Nanobody variants against a sugar O-acyltransferase

The target is a sugar O-acyltransferase from Enterobacterales. The site lies in the N-terminal part of the chain shown, where strand residues are flanked by helices and loops.

Target sequence: MKKNLLILGAGGHGRCIAEVAALTGEYSQVDFLDDSWQTEAEQVSNIIGRMEHLAEHKYAFSHIIIGVGNNSVREKLQAEVLAQSMNLATLVHPTAFISPSAQIGRGTVVFAGVVIGPNTRVGDNVIVNCNSTIDHDGFVDDFAHLGVGVQLAGSSQIGRSVFIQAGSCAGFGAVAEPYAVFAPGSVLKSRV

The binder is a 118-residue nanobody that meets this site with its three CDR loops and part of its framework.

Starting sequence: EVQLVESGGGLVQPGGSLRLSCAASGFTFSISSMSWVRQAPGKGLEWIGRIHPDGGAVYNPSLKSLVTISRDNSKNTLYLQMNSLRAEDTATYYCARYNIFKLGLDYWGQGTTVTVSS

Backbone model:
């Protein structure tokens, strides 16, 4: 029996997540909650309510995922999902390569062309955006967001809720402090 | 060829009940999510609800107490049970197939007309 997915947030990120879900072949239906919802205007759309309506859908969906790119908002929404005892989905794009020894947390989405190397741990509700690499023995903490094309060499340690924007890179042993934000094209520093 | 054929419409008195059917063919019904949609005369489309392959359903909140969607995967048939019908429930009722890649309804039946009138 195929699963059904409720995505919290119907913006660009949420729509990209819906496509990943479709491509896995594991889901028969994807619906959204979004605060832009109006009952009459979206009669045939997948937006079925506002975020405050989450509890009303507790038994209609097998899996939930947060479709909001902002790390702090995503953390808040995950807390609400867990308070309702709902199941967070982990989604991996079919073109991504995840080492068999890597671990991926609940609520995390891994987009197209991502490579995650051996013994790497990726936490809960992380965004690993298209064409990013997290090489061997890496650690990416909860609620981090690696933007498109981020390239981390081995043994990286990326703190909670870090945002690394598009095209940034790091050599062996990179460290990012919790909540740090790196502009597009940044070079992250390594441990000595 | 995907085909969806609704039936069971007709004239019903206010307060009455009616069960609509939708016969499906040309695709794997048992793994497809299906929707009911209606259109009152002179009005836009109104989504009634959807049913997943496992039987779980999601409804338009304004209609939730009035309708029940069910399916029989062995007969490739979708059902809409309507109770306590009112004049405002007069509409053409459509079944439609969900396409996850389009995030929307890709094939529609011709519809069956329900008229609620004394």
């Amino acid at each position: 029996m195929k699963k059904n997915l409720l995505i919290l947030g119907a913006g660009g990120h949420g729509r990209c997540i819906a496509e990943v879900a479709a491509l896995t072949g594991e889901y028969s239906q994807v619906d959204f909650l979004d605060d832009s919802w109006q009952t009459e205007a979206e009669q045939v759309s997948n937006i079925i309510g506002r975020m405050e309506h989450l509890a009303e859908h507790k038994y209609a969906f097998s899996h939930i995922i947060i479709g909001v790119g902002n790390n702090s908002v995503r953390e808040k929404l995950q807390a609400e999902v867990l308070a309702q005892s709902m199941n967070l989905a982990t989604l991996v794009h079919p073109t991504a390569f995840i080492s068999p020894s890597a671990q991926i947390g609940r609520g995390t989405v891994v987009f197209a062309g991502v490579v995650i190397g051996p013994n790497t741990r990726v936490g809960d509700n992380v965004i690993v955006n298209c064409n990013s690499t997290i090489d061997h023995d890496g650690f990416v903490d909860d609620f981090a967001h690696l933007g498109v094309g981020v390239q981390l060499a081995g043994s990286s340690q990326i703190g909670r809720s870090v945002f690394i924007q598009a095209g940034s890179c790091a050599g062996f042993g990179a460290v990012a402090e919790p909540y740090a934000v790196f502009a597009p094209g940044s070079v992250l520093k390594s441990r000595v | 060829e995907v085909q969806l054929v609704e039936s069971g419409g007709g004239l019903v008195q206010p307060g009455g009940s009616l069960r609509l059917s939708c016969a499906a063919s040309g695709f794997t019904f048992s793994i497809s999510s299906m929707s009911w949609v209606r259109q009152a005369p002179g009005k836009g489309l109104e989504w009634i609800g959807r049913i997943h392959p496992d039987g779980g359903a999601v409804y338009n909140p304004s209609l939730k107490s009035l309708v029940t969607i069910s399916r029989d995967n062995s007969k490739n048939t979708l059902y809409l049970q309507m109770n306590s019908l009112r004049a405002e429930d007069t509409a053409t009722y459509y079944c439609a197939r969900y396409n996850i890649f389009k995030l929307g309804l890709d094939y529609w039946g011709q519809g069956t007309t329900v008229t609620v009138s004394s």

Numbering is sequential along each chain and follows no antibody scheme. All structures and binding effects here are computed, not measured. Each trial modifies the best design so far, called the incumbent, and its replacements carry forward only where stated.

1. D to K at position 54 reverses the charge of a CDR2 residue that touches target M1. The complex with this variant is predicted to be less tight than with the incumbent. The lysine still reaches M1, but binder S33 stops packing against target Q29, and binder H52 loses target F61. A positive charge may be unwelcome so near the target's amino terminus.

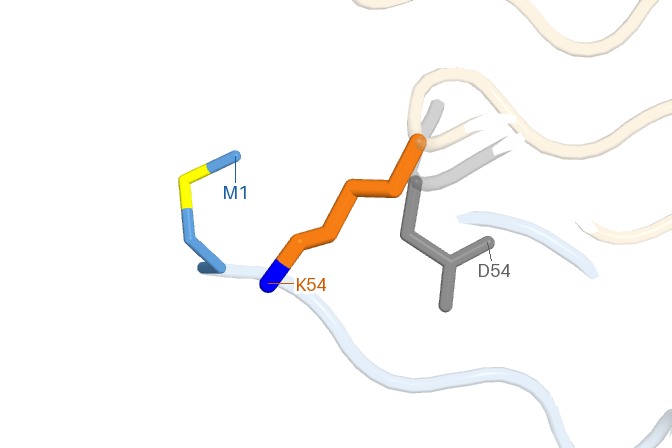
D to K at position 54 beside target M1, with the old side chain gray, the new one orange and target residues blue. Dashes in these pictures mark polar contacts in a single prediction; the text follows the consensus of the predictions, so the two can differ.

2. P to I at position 53 replaces a CDR2 proline resting on target S28. If the binder takes this on, its predicted engagement with the target is essentially preserved. Isoleucine touches both S28 and target M1, while contacts elsewhere shift, including the loss of binder F101 against target L23. Gains and losses may cancel.

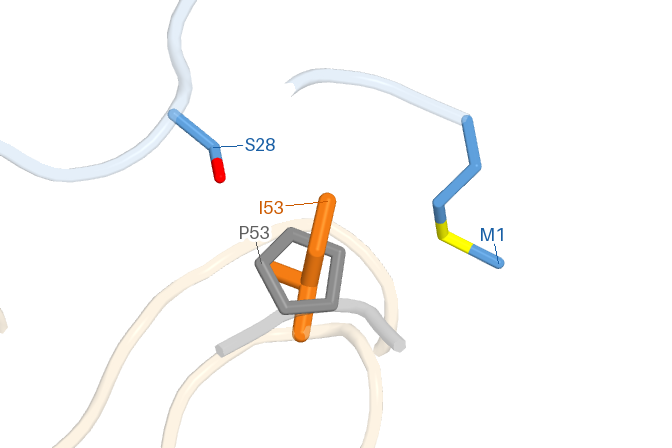
P to I at position 53, with target M1 and S28.

3. Y to H at position 98 alters a CDR3 residue that lies against target S28 and Q29 and hydrogen-bonds to the target's N46 and V30 backbone. Predicted binding by the variant trails that of the incumbent by a wide margin. No reliable bound arrangement emerges. Histidine is probably too short to reproduce the tyrosine's contacts.

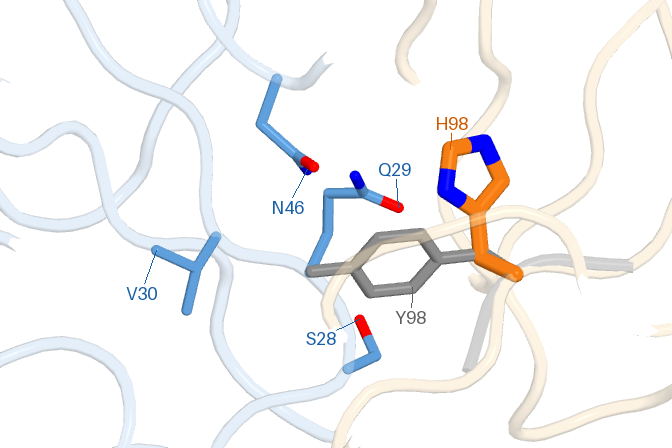
Y to H at position 98, laid onto the earlier design's pose, with target S28, Q29, V30 and N46.

4. Y to F at position 98 comes with L to D at position 103, both in CDR3. The tyrosine bonds to target V30 and N46, and the leucine touches target A18 and F32. This pair is flagged as probably far looser than the incumbent in the model. The variant cannot be placed with confidence. Losing the hydroxyl or putting a charge against a nonpolar patch could each be costly, and the trial does not separate them.

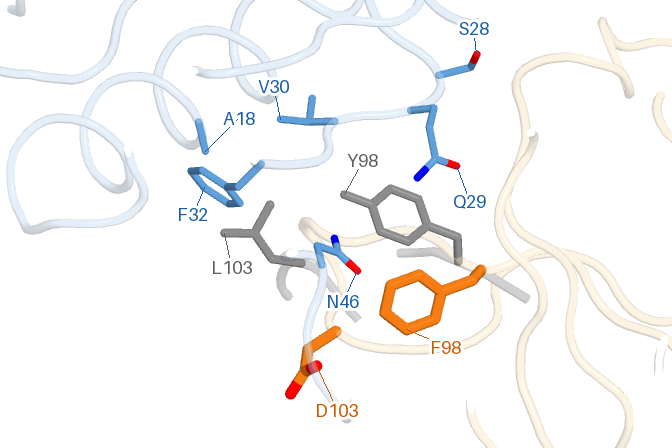
Y to F at position 98 and L to D at position 103, with target A18, S28, Q29, V30, F32 and N46.

5. P to V at position 53 changes the proline that sits on target S28. Assessed for binding to the target, the variant is expected to hold about as strongly as the incumbent. Valine keeps the S28 contact, although binder D54 loses target M1. A compact aliphatic side chain seems an adequate substitute for the ring.

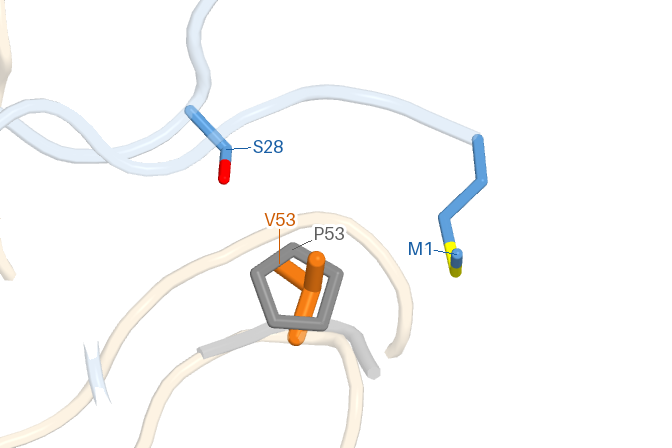
P to V at position 53, with target M1 and S28.

6. L to V at position 103 shortens the side chain touching target A18 and F32. The modelled complex holds together less tightly than the incumbent's. Its geometry is uncertain, so new contacts cannot be assigned. Valine is still nonpolar, which suggests that reach or shape also matters here.

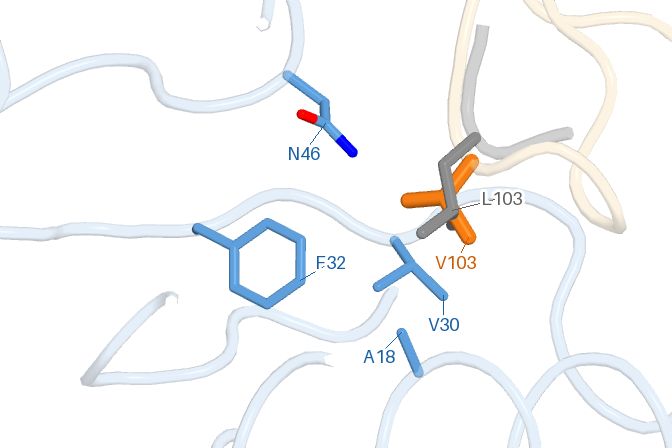
L to V at position 103, with target A18, V30, F32 and N46.

7. H to F at position 52 replaces a CDR2 residue that hydrogen-bonds to target N4 and touches target Q29 and F61. With this replacement, computed engagement is likely to stay about level. Phenylalanine contacts all three residues without the hydrogen bond, so a flat ring may matter more than that bond.

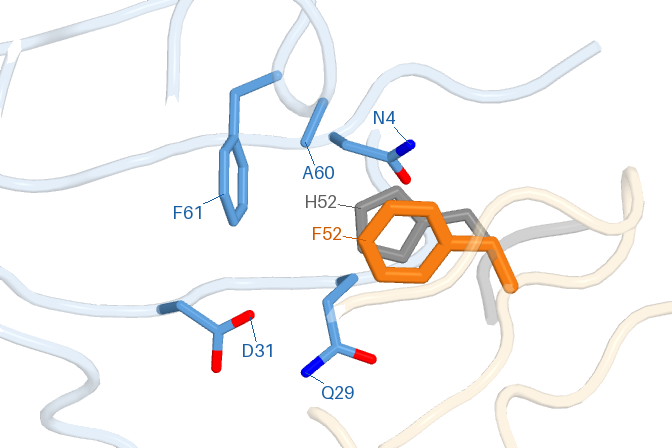
H to F at position 52, with target N4, Q29, D31, A60 and F61.

8. G to A at position 56 adds a methyl group to a CDR2 residue with no steady target contact. Predicted binding surpasses that of the incumbent, and the replacement is kept. Alanine touches target A60, plausibly filling a small gap beside that helix. Binder H52 also rearranges, hydrogen-bonding to target S28 in place of N4 and leaving target Q29 and F61.

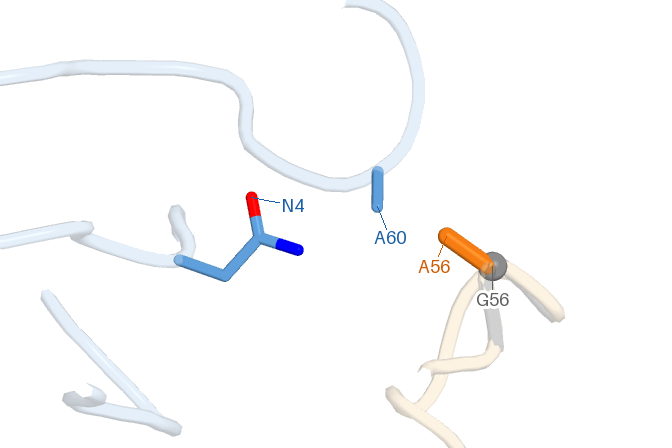
G to A at position 56, with target N4 and A60.

9. Y to I at position 98 replaces the tyrosine that spans target S28, Q29, V30 and N46. The prediction flags this variant as probably much looser than the incumbent. It yields no dependable pose. Isoleucine has neither ring nor hydroxyl, and the position appears to need tyrosine's combination of length and hydrogen bonding.

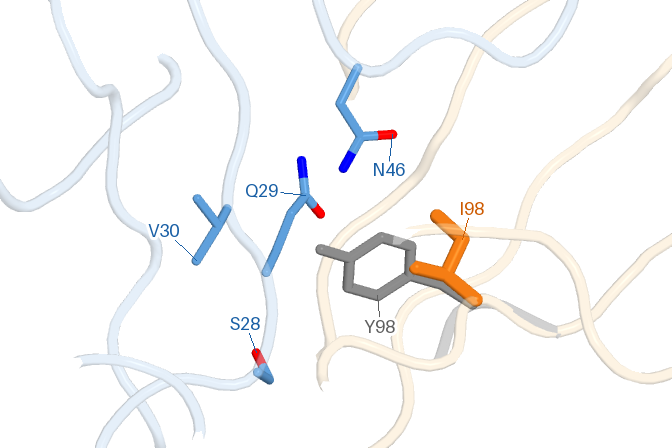
Y to I at position 98, laid onto the earlier design's pose, with target S28, Q29, V30 and N46.

10. I to L at position 100 moves a branch in a CDR3 side chain lying against target A22, Y27, S28, Q29 and V30. When binding is computed, the variant holds far less strongly than the incumbent. Leucine retains A22 and V30 but loses Y27 through Q29. Since the two residues are isomers, shape is the likely cause.

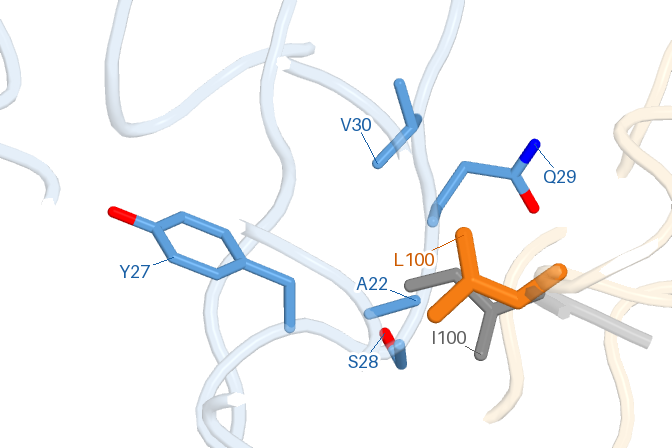
I to L at position 100, with target A22 and Y27 through V30.

11. H to N at position 52 replaces a histidine that now touches target N4 and hydrogen-bonds to the target's S28 and K2 backbone. The resulting complex is predicted to be less tight than the incumbent's. Asparagine touches only target Q29 and makes neither bond. The small amide probably fills the space less well than a ring.

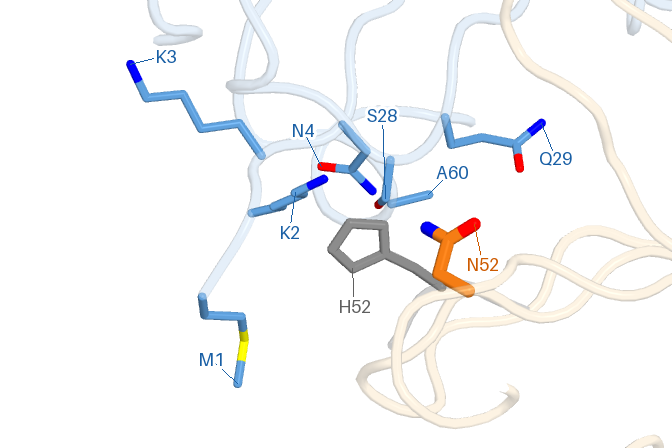
H to N at position 52, with target residues including K2, N4, S28 and Q29.

12. H to Q at position 52 puts a longer amide where histidine meets target K2, N4 and S28. If the binder adopts it, engagement is expected to be impaired. Glutamine touches and hydrogen-bonds to N4, but the other bonds go, and binder A56 loses target A60. Given the earlier tolerance of phenylalanine, polarity seems a poor substitute for ring packing.

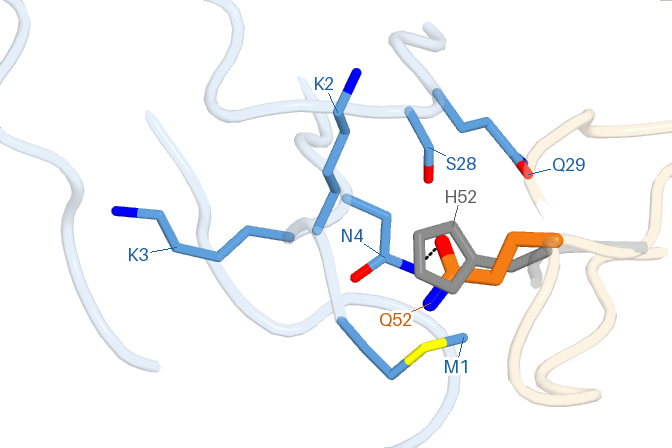
H to Q at position 52, with target M1 through N4, S28 and Q29.

13. S to M at position 33 enlarges a CDR1 residue that touches and hydrogen-bonds to target Q29. Modelled binding falls far behind that of the incumbent. The binder has no clear placement on the target. Methionine gives up the hydroxyl and may be too bulky this close to the strand.

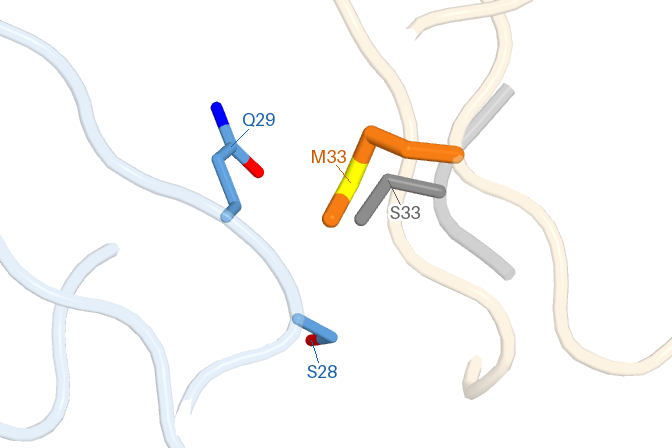
S to M at position 33, with target S28 and Q29.

14. P to Y at position 53 puts an aromatic ring where proline meets target S28. This one is flagged in the model as probably looser than the incumbent. Tyrosine keeps S28, adds target M1 and bonds to the target's K2 backbone, but binder D54 and A56 lose target M1 and A60, respectively. Its bulk may unseat the rest of CDR2.

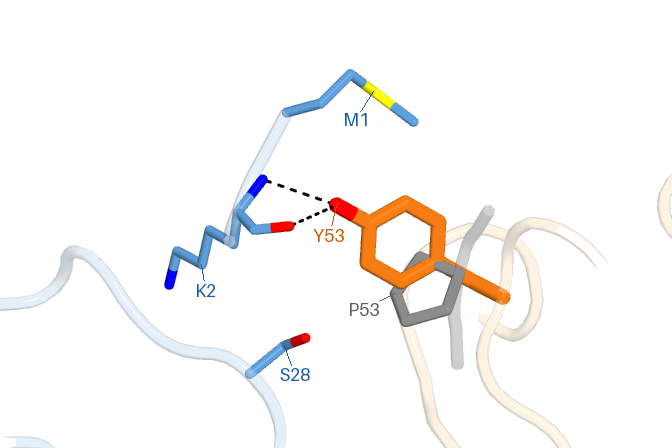
P to Y at position 53, with target M1, K2 and S28.

15. R to Q at position 50 neutralizes a CDR2 residue that touches target Q29 and forms a salt bridge with target D31. Assessed for target binding, the variant is predicted to hold more strongly than the incumbent, and it takes over. Glutamine hydrogen-bonds to D31, binder H52 regains its bond to target N4 and its contact with Q29, and binder L45 meets target V44. The shorter side chain may let its neighbors settle while still satisfying D31.

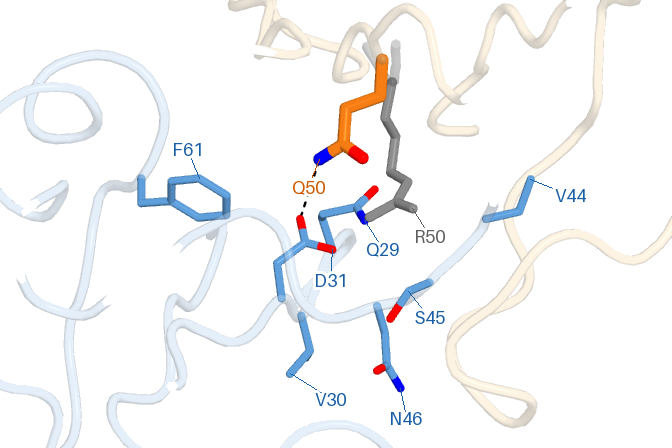
R to Q at position 50, with target residues including Q29, D31 and V44.

16. P to I at position 53 again replaces the proline on target S28, now in a binder carrying A56 and Q50. With this change, predicted engagement is enhanced, and the replacement carries forward. Isoleucine itself touches only S28. Farther away, binder W47, N60 and P61 gain target V44, W37 and H53, respectively, while binder F101 loses target A22. The replacement is neutral in trial 2, so its benefit seems to depend on the intervening changes. Local contacts do not explain it.

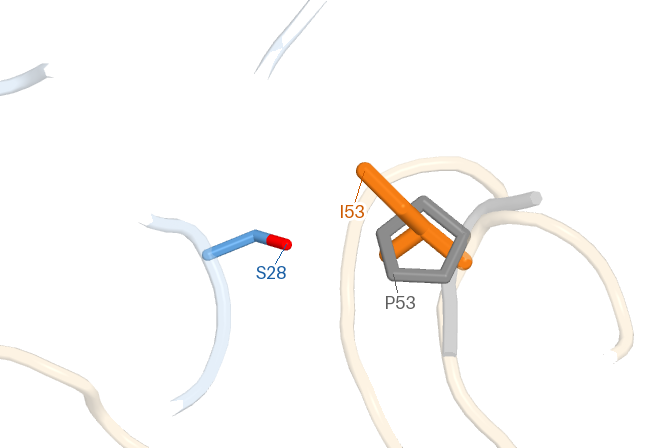
P to I at position 53, with target S28.

17. S to Y at position 32 comes with V to P at position 58. The CDR1 serine has no steady target contact, and the CDR2 valine touches target F61. The complex with this variant is computed to be tighter than the incumbent's, and both replacements are kept. Proline touches target A60 as well as F61, while tyrosine finds no lasting partner. Binder I53 and D54 gain target M1, and D54 bonds to target N4. Proline may steady CDR2, or tyrosine may act indirectly, but neither is tested alone.

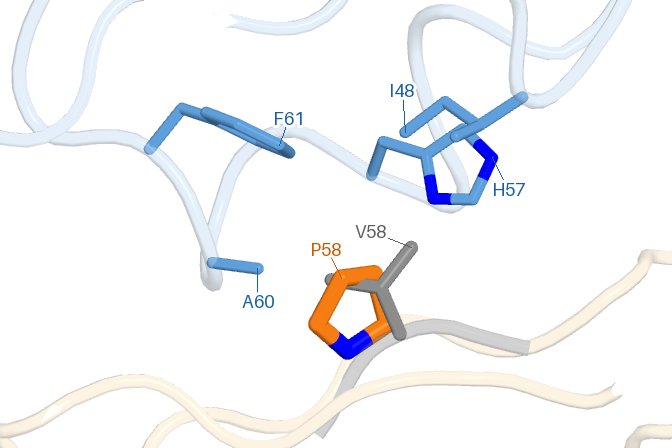
V to P at position 58, with target I48, H57, A60 and F61.

The best design overall is the variant from trial 17, predicted to bind far better than the start. It differs by Y32, Q50, I53, A56 and P58.

Final sequence: EVQLVESGGGLVQPGGSLRLSCAASGFTFSIYSMSWVRQAPGKGLEWIGQIHIDGAAPYNPSLKSLVTISRDNSKNTLYLQMNSLRAEDTATYYCARYNIFKLGLDYWGQGTTVTVSS

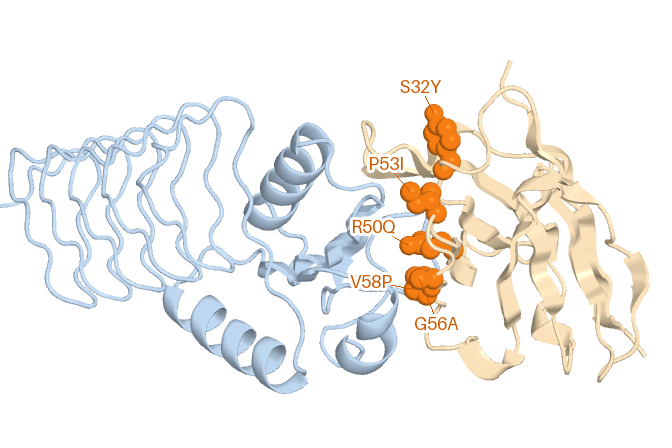
The whole final complex, with the target pale blue, the binder pale orange and side chains that differ from the start as orange spheres.

The predictions favor a close fit along target Y27 to V30, supplied by tyrosine at binder position 98, isoleucine at 100 and a small, hydrogen-bonding serine at 33. Leucine at 103 covers the nonpolar patch around target A18. Binder V37, L45, L105 and W108 gather around target V44, although no trial varies them.

In the binder's CDR2, the predictions favor glutamine at 50 facing target D31, an aromatic ring at 52, aspartate over lysine at 54, and alanine at 56 against target A60. Position 53 accepts modest aliphatic side chains, with isoleucine preferred to proline once Q50 and A56 are present. Binder Y32 and P58 are supported only as a pair.

The predictions argue against amides at 52, tyrosine at 53 and a shorter side chain at 103. They weigh most heavily against methionine at 33, giving up the tyrosine at 98, and even the conservative change to leucine at 100.